The starting design is an antibody Fv set against the strands and nearby loops of a nuclear transport factor 2 family protein from Mucilaginibacter.

Target: MAKDFKLPVSIDHLQKFADDTVSIDEFLSVFFGDDQNNANMRQGLASYFYDNGGSPEVREFDIVDAKFDTNDLTGSFKCIFTVYYFFTCSDIKNDKRENITWKFKIDDTNLTIAFVGEEPWVWDGD

Starting design: VH: QVQLVQSGAEVKKPGSSVKVSCKASGGTLSNSDVHWVRQAPGQGLEWMGIIDVDNGRTYYNQRFKGRVTITADESTSTAYMELSSLRSEDTAVYYCARDDPLFDFVSVMLVWGQGTLVTVSS VL: DIVMTQTPLSLSVTPGQPASISCRSSQSLVDSNGNNKLHWYLQKPGQSPQLLIYEASNRASGVPDRFSGSGSGTDFTLKISRVEAEDVGVYYCMQALEPPLTFGQGTKLEIK

Predicted structure:
């Protein structure tokens, strides 16, 4: 089941991106620098691990491999993060880095960005 | 409208390999998944595998494990399927199909290539 | 692997009459969001498959409203309210809940 959510984006931020004042990396960094946008992504990432139990939590994530296509206003990036678990009478597990690829589309009319995460399958070879 | 154009029909001997191409026209393969599906003459559809074009991850149907390799080249908007150690049972039409998860947030094989007939005979 | 079973495997229908195709899965196709990951494809003679219905009941763009899908969980139905000559072909259900993605055997629809 792919995870999805949609978030508002400011017109000033979009204009800086459209004018090449900021790169795709800078655009995403500023966008997810917003507390609410960051929290939404952390929740989306944690949701991939709910079946493991232990109230999985993501506290921070890095964005790498960002790409963008100006023709259809779509792009992708990879989140890299650690999942923390809380089990009854157990401490936080903190030793594995996870990654999830996200795809996104900017709606420059309604000033929103839609995000769709990868399928939660166990992929071959990785 | 994106279209998928596949390479032409091939005749192969048993034990050889075939590599079928699938090129996006009128758009790119970025942000998409590409599936490969085959159909033996007079038979149903059989899913072979998928590639996430953005990160290169693949999932292969166990029936083809070790014989199928799916790749993609974003710079040329082309996906490839290579099937090795061909047998007469591999005679089929091979289809590529594009899955665009940003369309209504529903992941479906919406756009299909025209198919590539691969005939394996001695 | 999830097994998809279609019935009937063949249908011969007088033009203007209804048709109904059943698809059953070996396990529930409901995902964690409550969506049925079941799709219907039509393959017309000499053509590639084309999407008709996605997520059990949603018509794809350009699909006539005489096509409808219903069902949930393990039992799904595709209905054609009034069969036309252009509806000839093989109908496949497919599950997209988990890999490997699997198709039903197909139902060949012919005009009587």

Every structure and binding outcome here is computed, not measured. Binder residues are marked HC (heavy chain) or LC (light chain) and numbered sequentially along each chain; unmarked residues are the target's.

HC D33, HC D52 and HC D54 form salt bridges with K103, while HC L102 lies across the strands. HC R57 pairs with E118 and D126, both chains pack around W121, and the first light-chain binding loop meets M1. Each mutant is made from and compared with the template, the best design so far.

Does binding survive HC N31G intact?

No, it is predicted to weaken. The asparagine hydrogen-bonds to T74 and rests against T74 and G75. Glycine has no side chain to do either, a likely cause, though the mutant's pose is uncertain.

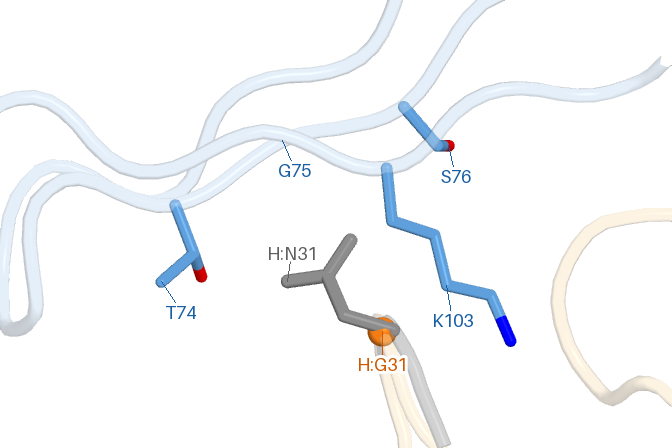
HC N31G beside T74, G75 and S76, with the old side chain gray, the new one orange and target residues blue. Here and below, any dashes link polar atoms that lie close in one sampled model; only those that persist from model to model count as bonds in the text.

Is HC D54V tolerated without loss of affinity?

Yes, and predicted affinity even improves, so this becomes the template. The position gives up a K103 salt bridge and a backbone hydrogen bond with K67 to nestle against S76, T101 and K103. With two other aspartates already serving K103, nonpolar packing may be worth more than another charge. Elsewhere, HC S107 gains a hydrogen bond to E119.

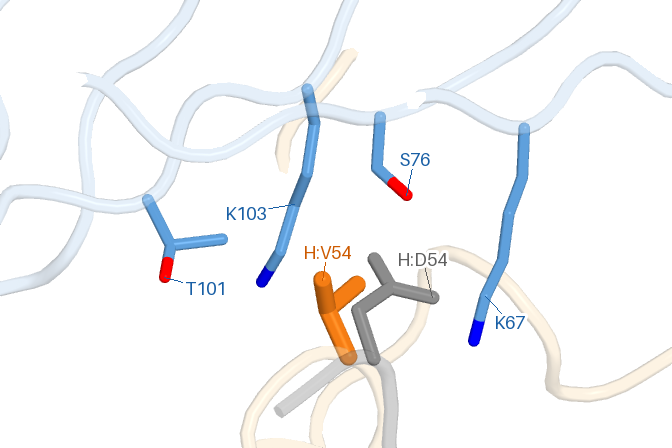
HC D54V among K67, S76, T101 and K103.

Should I expect HC N31I + LC D31N + LC K37Y to leave binding intact, or change it?

Expect it to stay about the same, and the template stands. HC I31 trades a hydrogen bond to T74 for packing. LC N31 nearly lets go of M1 while LC Y37 picks it up, so the changes may cancel.

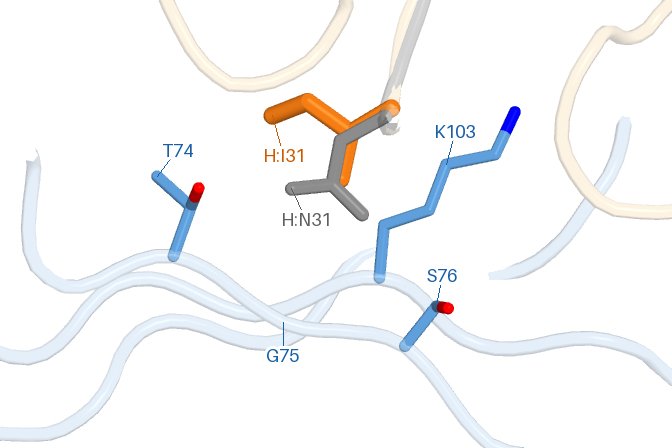
HC N31I beside T74, G75 and S76.

Should HC R57F be considered a gain-of-binding mutant?

No, predicted binding drops sharply. Arginine bridges to E118 and D126, hydrogen-bonds to N99 and lies against W123. The mutant cannot be placed reliably, but a neutral ring has no way to replace those polar links.

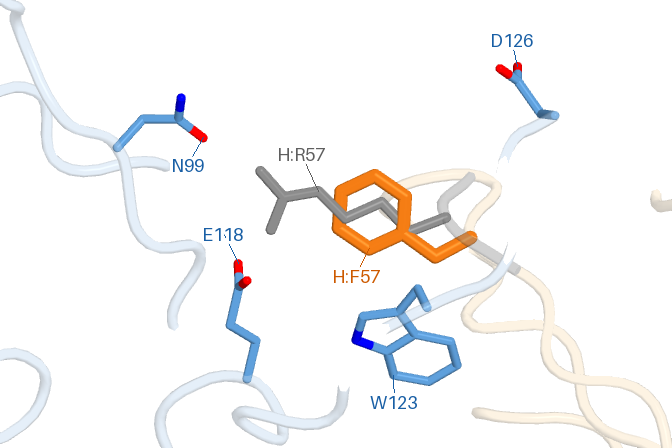
HC R57F with N99, E118, W123 and D126.

If we swap in HC S32Y, does the binder hold onto the target any differently?

Yes, it is predicted to hold on better, and the swap is kept. Serine only grazes K103, whereas the longer tyrosine reaches D72 with a hydrogen bond, probably the source of the gain. HC N31 also gains a bond to S76, although HC L102 leaves T74.

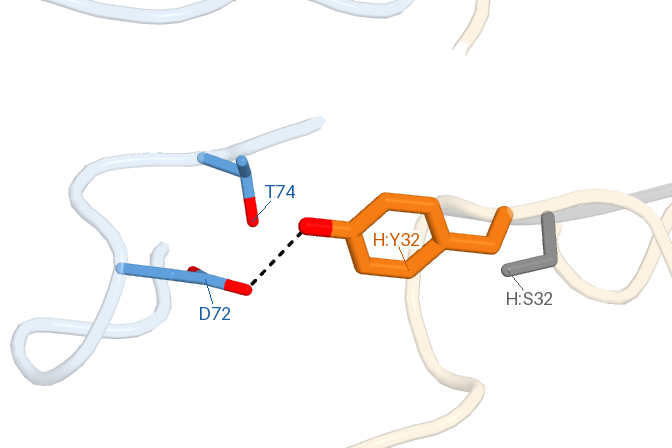
HC S32Y near D72 and T74.

May I ask whether LC N33V is bad news for binding?

It is neither good nor bad in the prediction, and the template stays. Asparagine rests on M1, while valine just brushes K3, suggesting that this contact with the target's tip matters little.

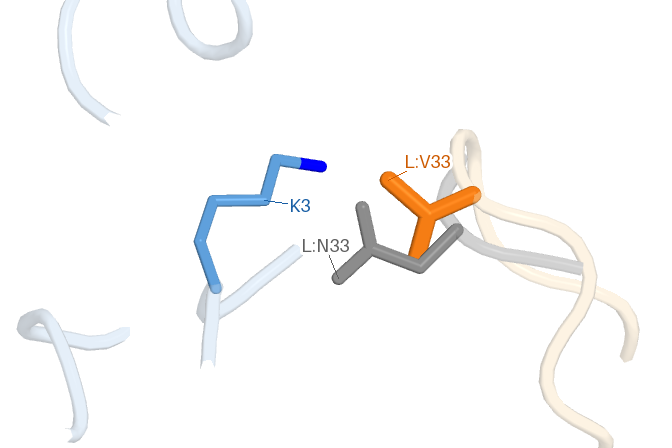
LC N33V near K3, with the old binder laid onto the new pose.

Does binding come through LC P99Y intact?

No, modelled binding weakens greatly. Both residues touch W121, but with tyrosine present, HC I50 loses W121, HC V54 loses K103 and HC R57 loses D126. The bulky ring may shift the interface in a way that new contacts elsewhere cannot repay.

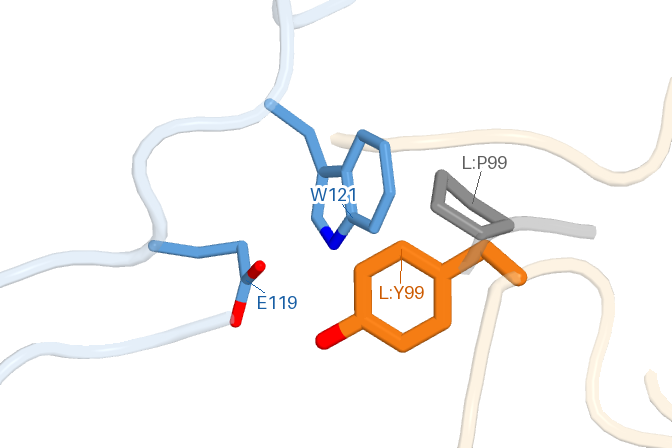
LC P99Y beside E119 and W121.

Is HC S30G + HC N31Q + LC D31Y tolerated without loss of affinity?

No, predicted affinity falls. HC Q31 still meets G75 but lacks asparagine's hydrogen bonds to T74 and S76, and LC Y31 gives up M1. HC position 30 makes little contact either way. The lost bonds are a plausible cause, but no swap is tested alone.

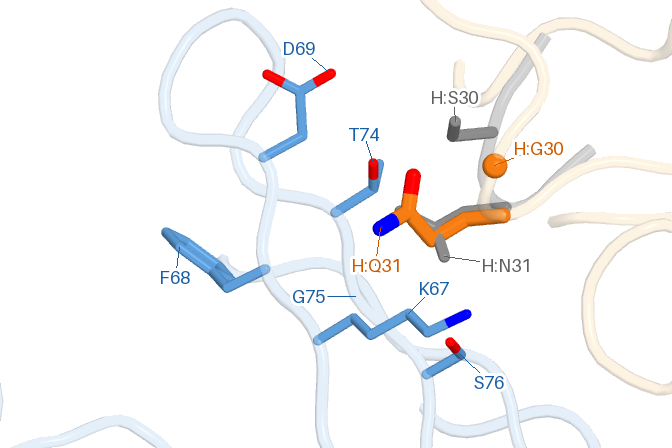
HC N31Q and HC S30G near K67, T74, G75 and S76.

Should I expect HC D33P + LC S32D + LC N33H to leave binding as it is?

No, expect a large change for the worse. HC P33 forfeits the K103 salt bridge, and LC D32 and LC H33 only skim K3, without contact at M1. HC D52 also loses W123, and HC R57 loses D126. Proline may distort its loop, though its share cannot be separated out.

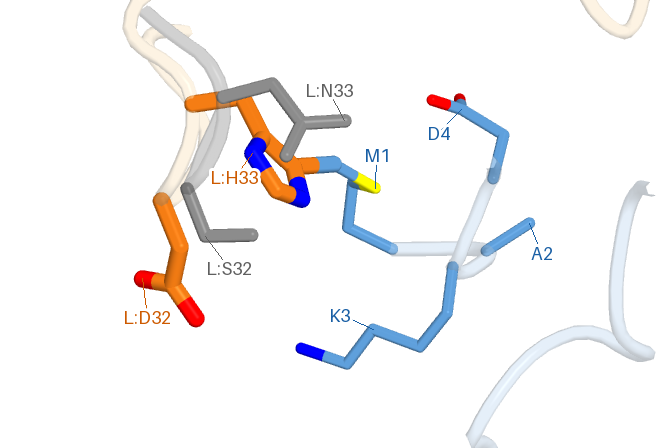
LC N33H and LC S32D beside M1, A2, K3 and D4.

Does LC A96R count as a gain-of-binding mutant?

Yes, it gains predicted binding and becomes the template. Alanine has no lasting contact with the target, but arginine reaches E119 and forms a salt bridge. Giving this acidic loop residue a positive partner likely explains the improvement.

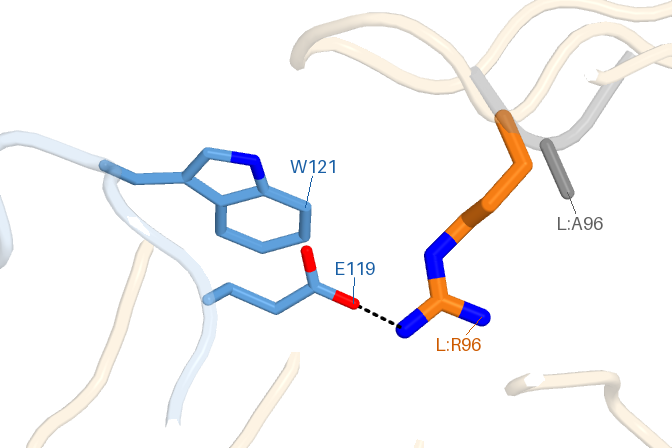
LC A96R with E119 and W121.

With HC V54L swapped in, does the binder hold on any differently?

Yes, its modelled hold loosens. Valine touches S76, T101 and K103, while leucine keeps only K103, and HC N31 stops packing against T74. The site seems to suit valine's compact shape, so being nonpolar is not enough.

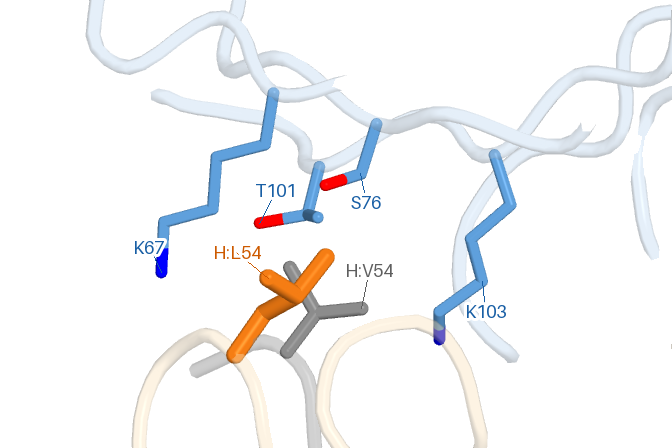
HC V54L among K67, S76, T101 and K103.

If you don't mind my asking, is HC T28N + HC R57W + HC Y59W bad news for binding?

Yes, the prediction is bad news. HC N28 gains hydrogen bonds to D69 and D72, and HC W59 bonds to the V122 backbone while leaving W121. HC W57 lies against E118 and W123 but cannot form arginine's salt bridges. That loss may outweigh the gains, as HC R57F would suggest, though the swaps are judged together.

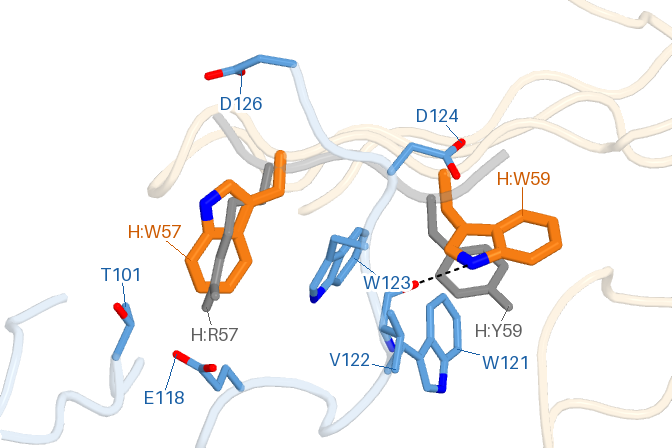
HC Y59W and HC R57W with E118, W121, V122, W123 and D126.

Does binding survive HC N31I + HC D33N + HC F105G intact?

Yes, and it is predicted to improve, so all three enter the template. HC I31 sits against T74 and G75 without the former hydrogen bonds, HC N33 drops the K103 salt bridge, and HC G105 gives up K6 and A114. The links from HC Y32 to D72 and from HC R57 to D126 also disappear. These contacts do not explain the gain, and no single swap can be credited.

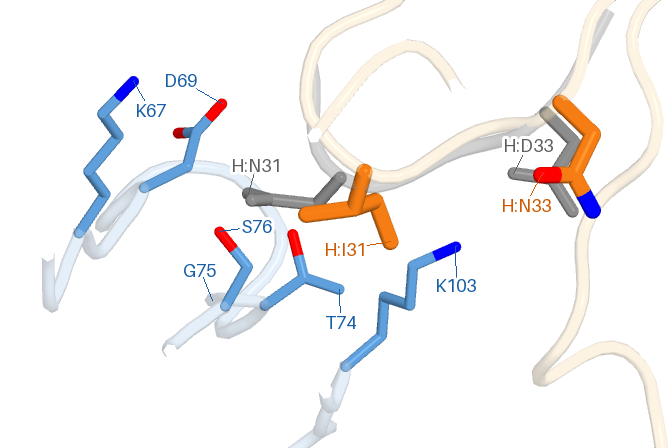
HC N31I and HC D33N near T74, G75, S76 and K103.

Is LC P99A tolerated with no cost in affinity?

No, computed affinity is lost. Alanine still touches W121, so the contacts offer no clear cause. Proline's ring may fit the tryptophan better or hold the loop in shape.

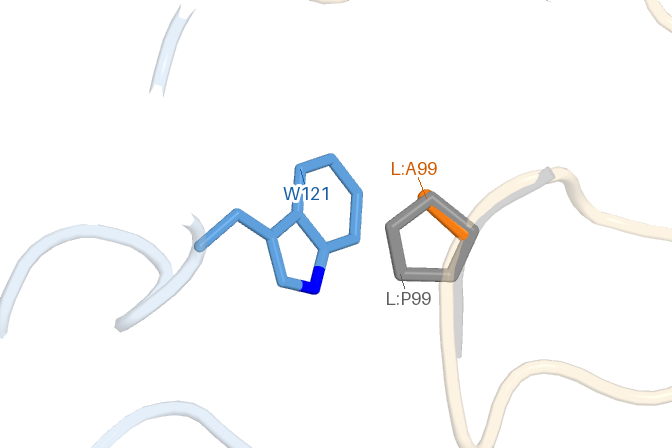
LC P99A beside W121.

Should I expect HC I31F to leave binding intact, or change it?

Expect a change for the worse. Phenylalanine spreads beyond T74 and G75 onto K67, F68, D69 and S76, but HC E74 loses its salt bridge with K67. The ring may crowd the site despite touching more of it.

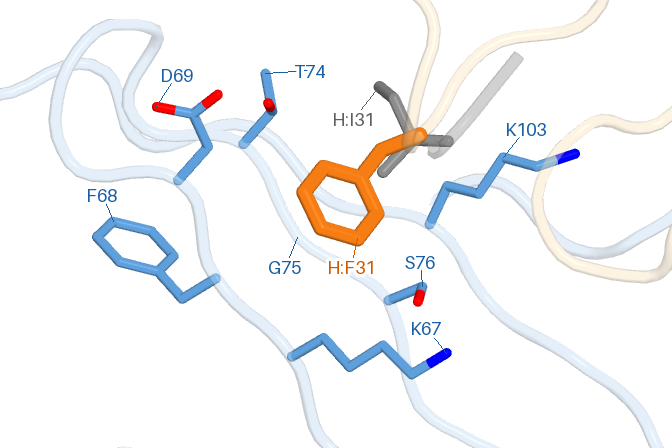
HC I31F among K67, F68, D69, T74, G75 and S76.

Should HC I31T be considered a gain-of-binding mutant?

No, it loses a great deal of predicted binding. Threonine touches K67, G75 and S76 but leaves T74, and HC V54 comes off K103. New hydrogen bonds from HC Y32 to D72 and T74 apparently cannot replace isoleucine's nonpolar fit.

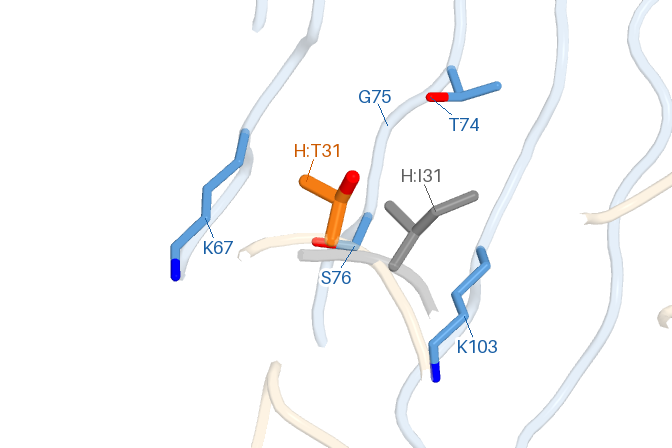
HC I31T near K67, T74, G75 and S76.

If we swap in HC Y59T + HC P101W + LC R96F, does the binder's hold change?

Yes, it is predicted to hold far less well. HC T59 scarcely reaches W121, V122 and W123, which tyrosine covers, and HC T58 and HC Y60 lose their backbone hydrogen bonds with D124. LC F96 exchanges the E119 salt bridge for contact with W121. HC W101 covers more of the strands than proline does, but this seemingly fails to offset the combined losses along the loop.

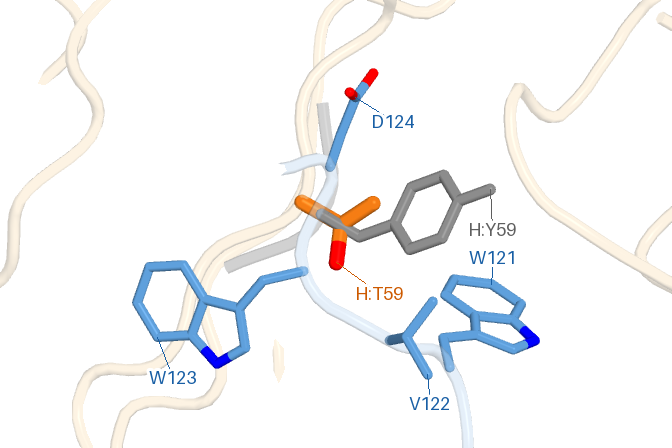
HC Y59T beside W121, V122, W123 and D124.

Which design ranks best overall?

It is the last template, carrying HC N31I + HC S32Y + HC D33N + HC D54V + HC F105G + LC A96R. Its interface is confidently modelled, and it is predicted to bind far better than the start.

Final design: VH: QVQLVQSGAEVKKPGSSVKVSCKASGGTLSIYNVHWVRQAPGQGLEWMGIIDVVNGRTYYNQRFKGRVTITADESTSTAYMELSSLRSEDTAVYYCARDDPLFDGVSVMLVWGQGTLVTVSS VL: DIVMTQTPLSLSVTPGQPASISCRSSQSLVDSNGNNKLHWYLQKPGQSPQLLIYEASNRASGVPDRFSGSGSGTDFTLKISRVEAEDVGVYYCMQRLEPPLTFGQGTKLEIK

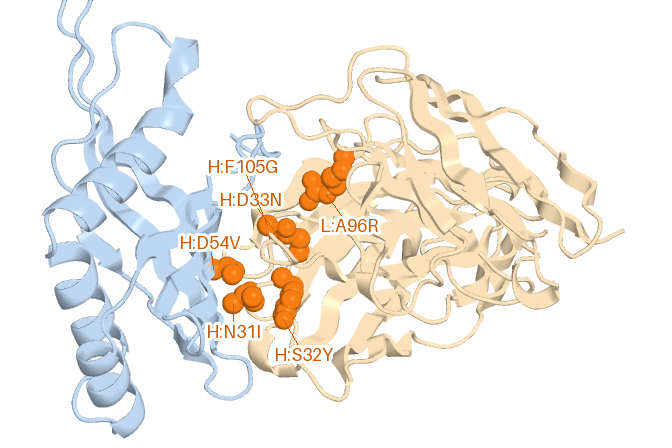
The whole final complex, with the target pale blue, the binder pale orange and side chains that differ from the start as orange spheres.

What does this target want from a binder?

Over the strands, the predictions favor modest nonpolar side chains: HC I31 on T74 and G75, and HC V54 on S76, T101 and K103. HC D52 pairs with K103 and HC L102 packs nearby, though neither is varied. Tyrosine is preferred to serine at HC position 32, even though its bond to D72 does not persist.

Along the acidic loop, they favor positive partners, HC R57 for E118 and LC R96 for E119. LC P99 and HC Y59 cover the loop's tryptophans, and backbone hydrogen bonds secure D124.

They disfavor aromatics in place of HC R57, tyrosine or alanine in place of LC P99, leucine at HC position 54, and glycine, threonine or phenylalanine at HC position 31. Shape and well-placed charge appear to count for more than simply touching more of the target.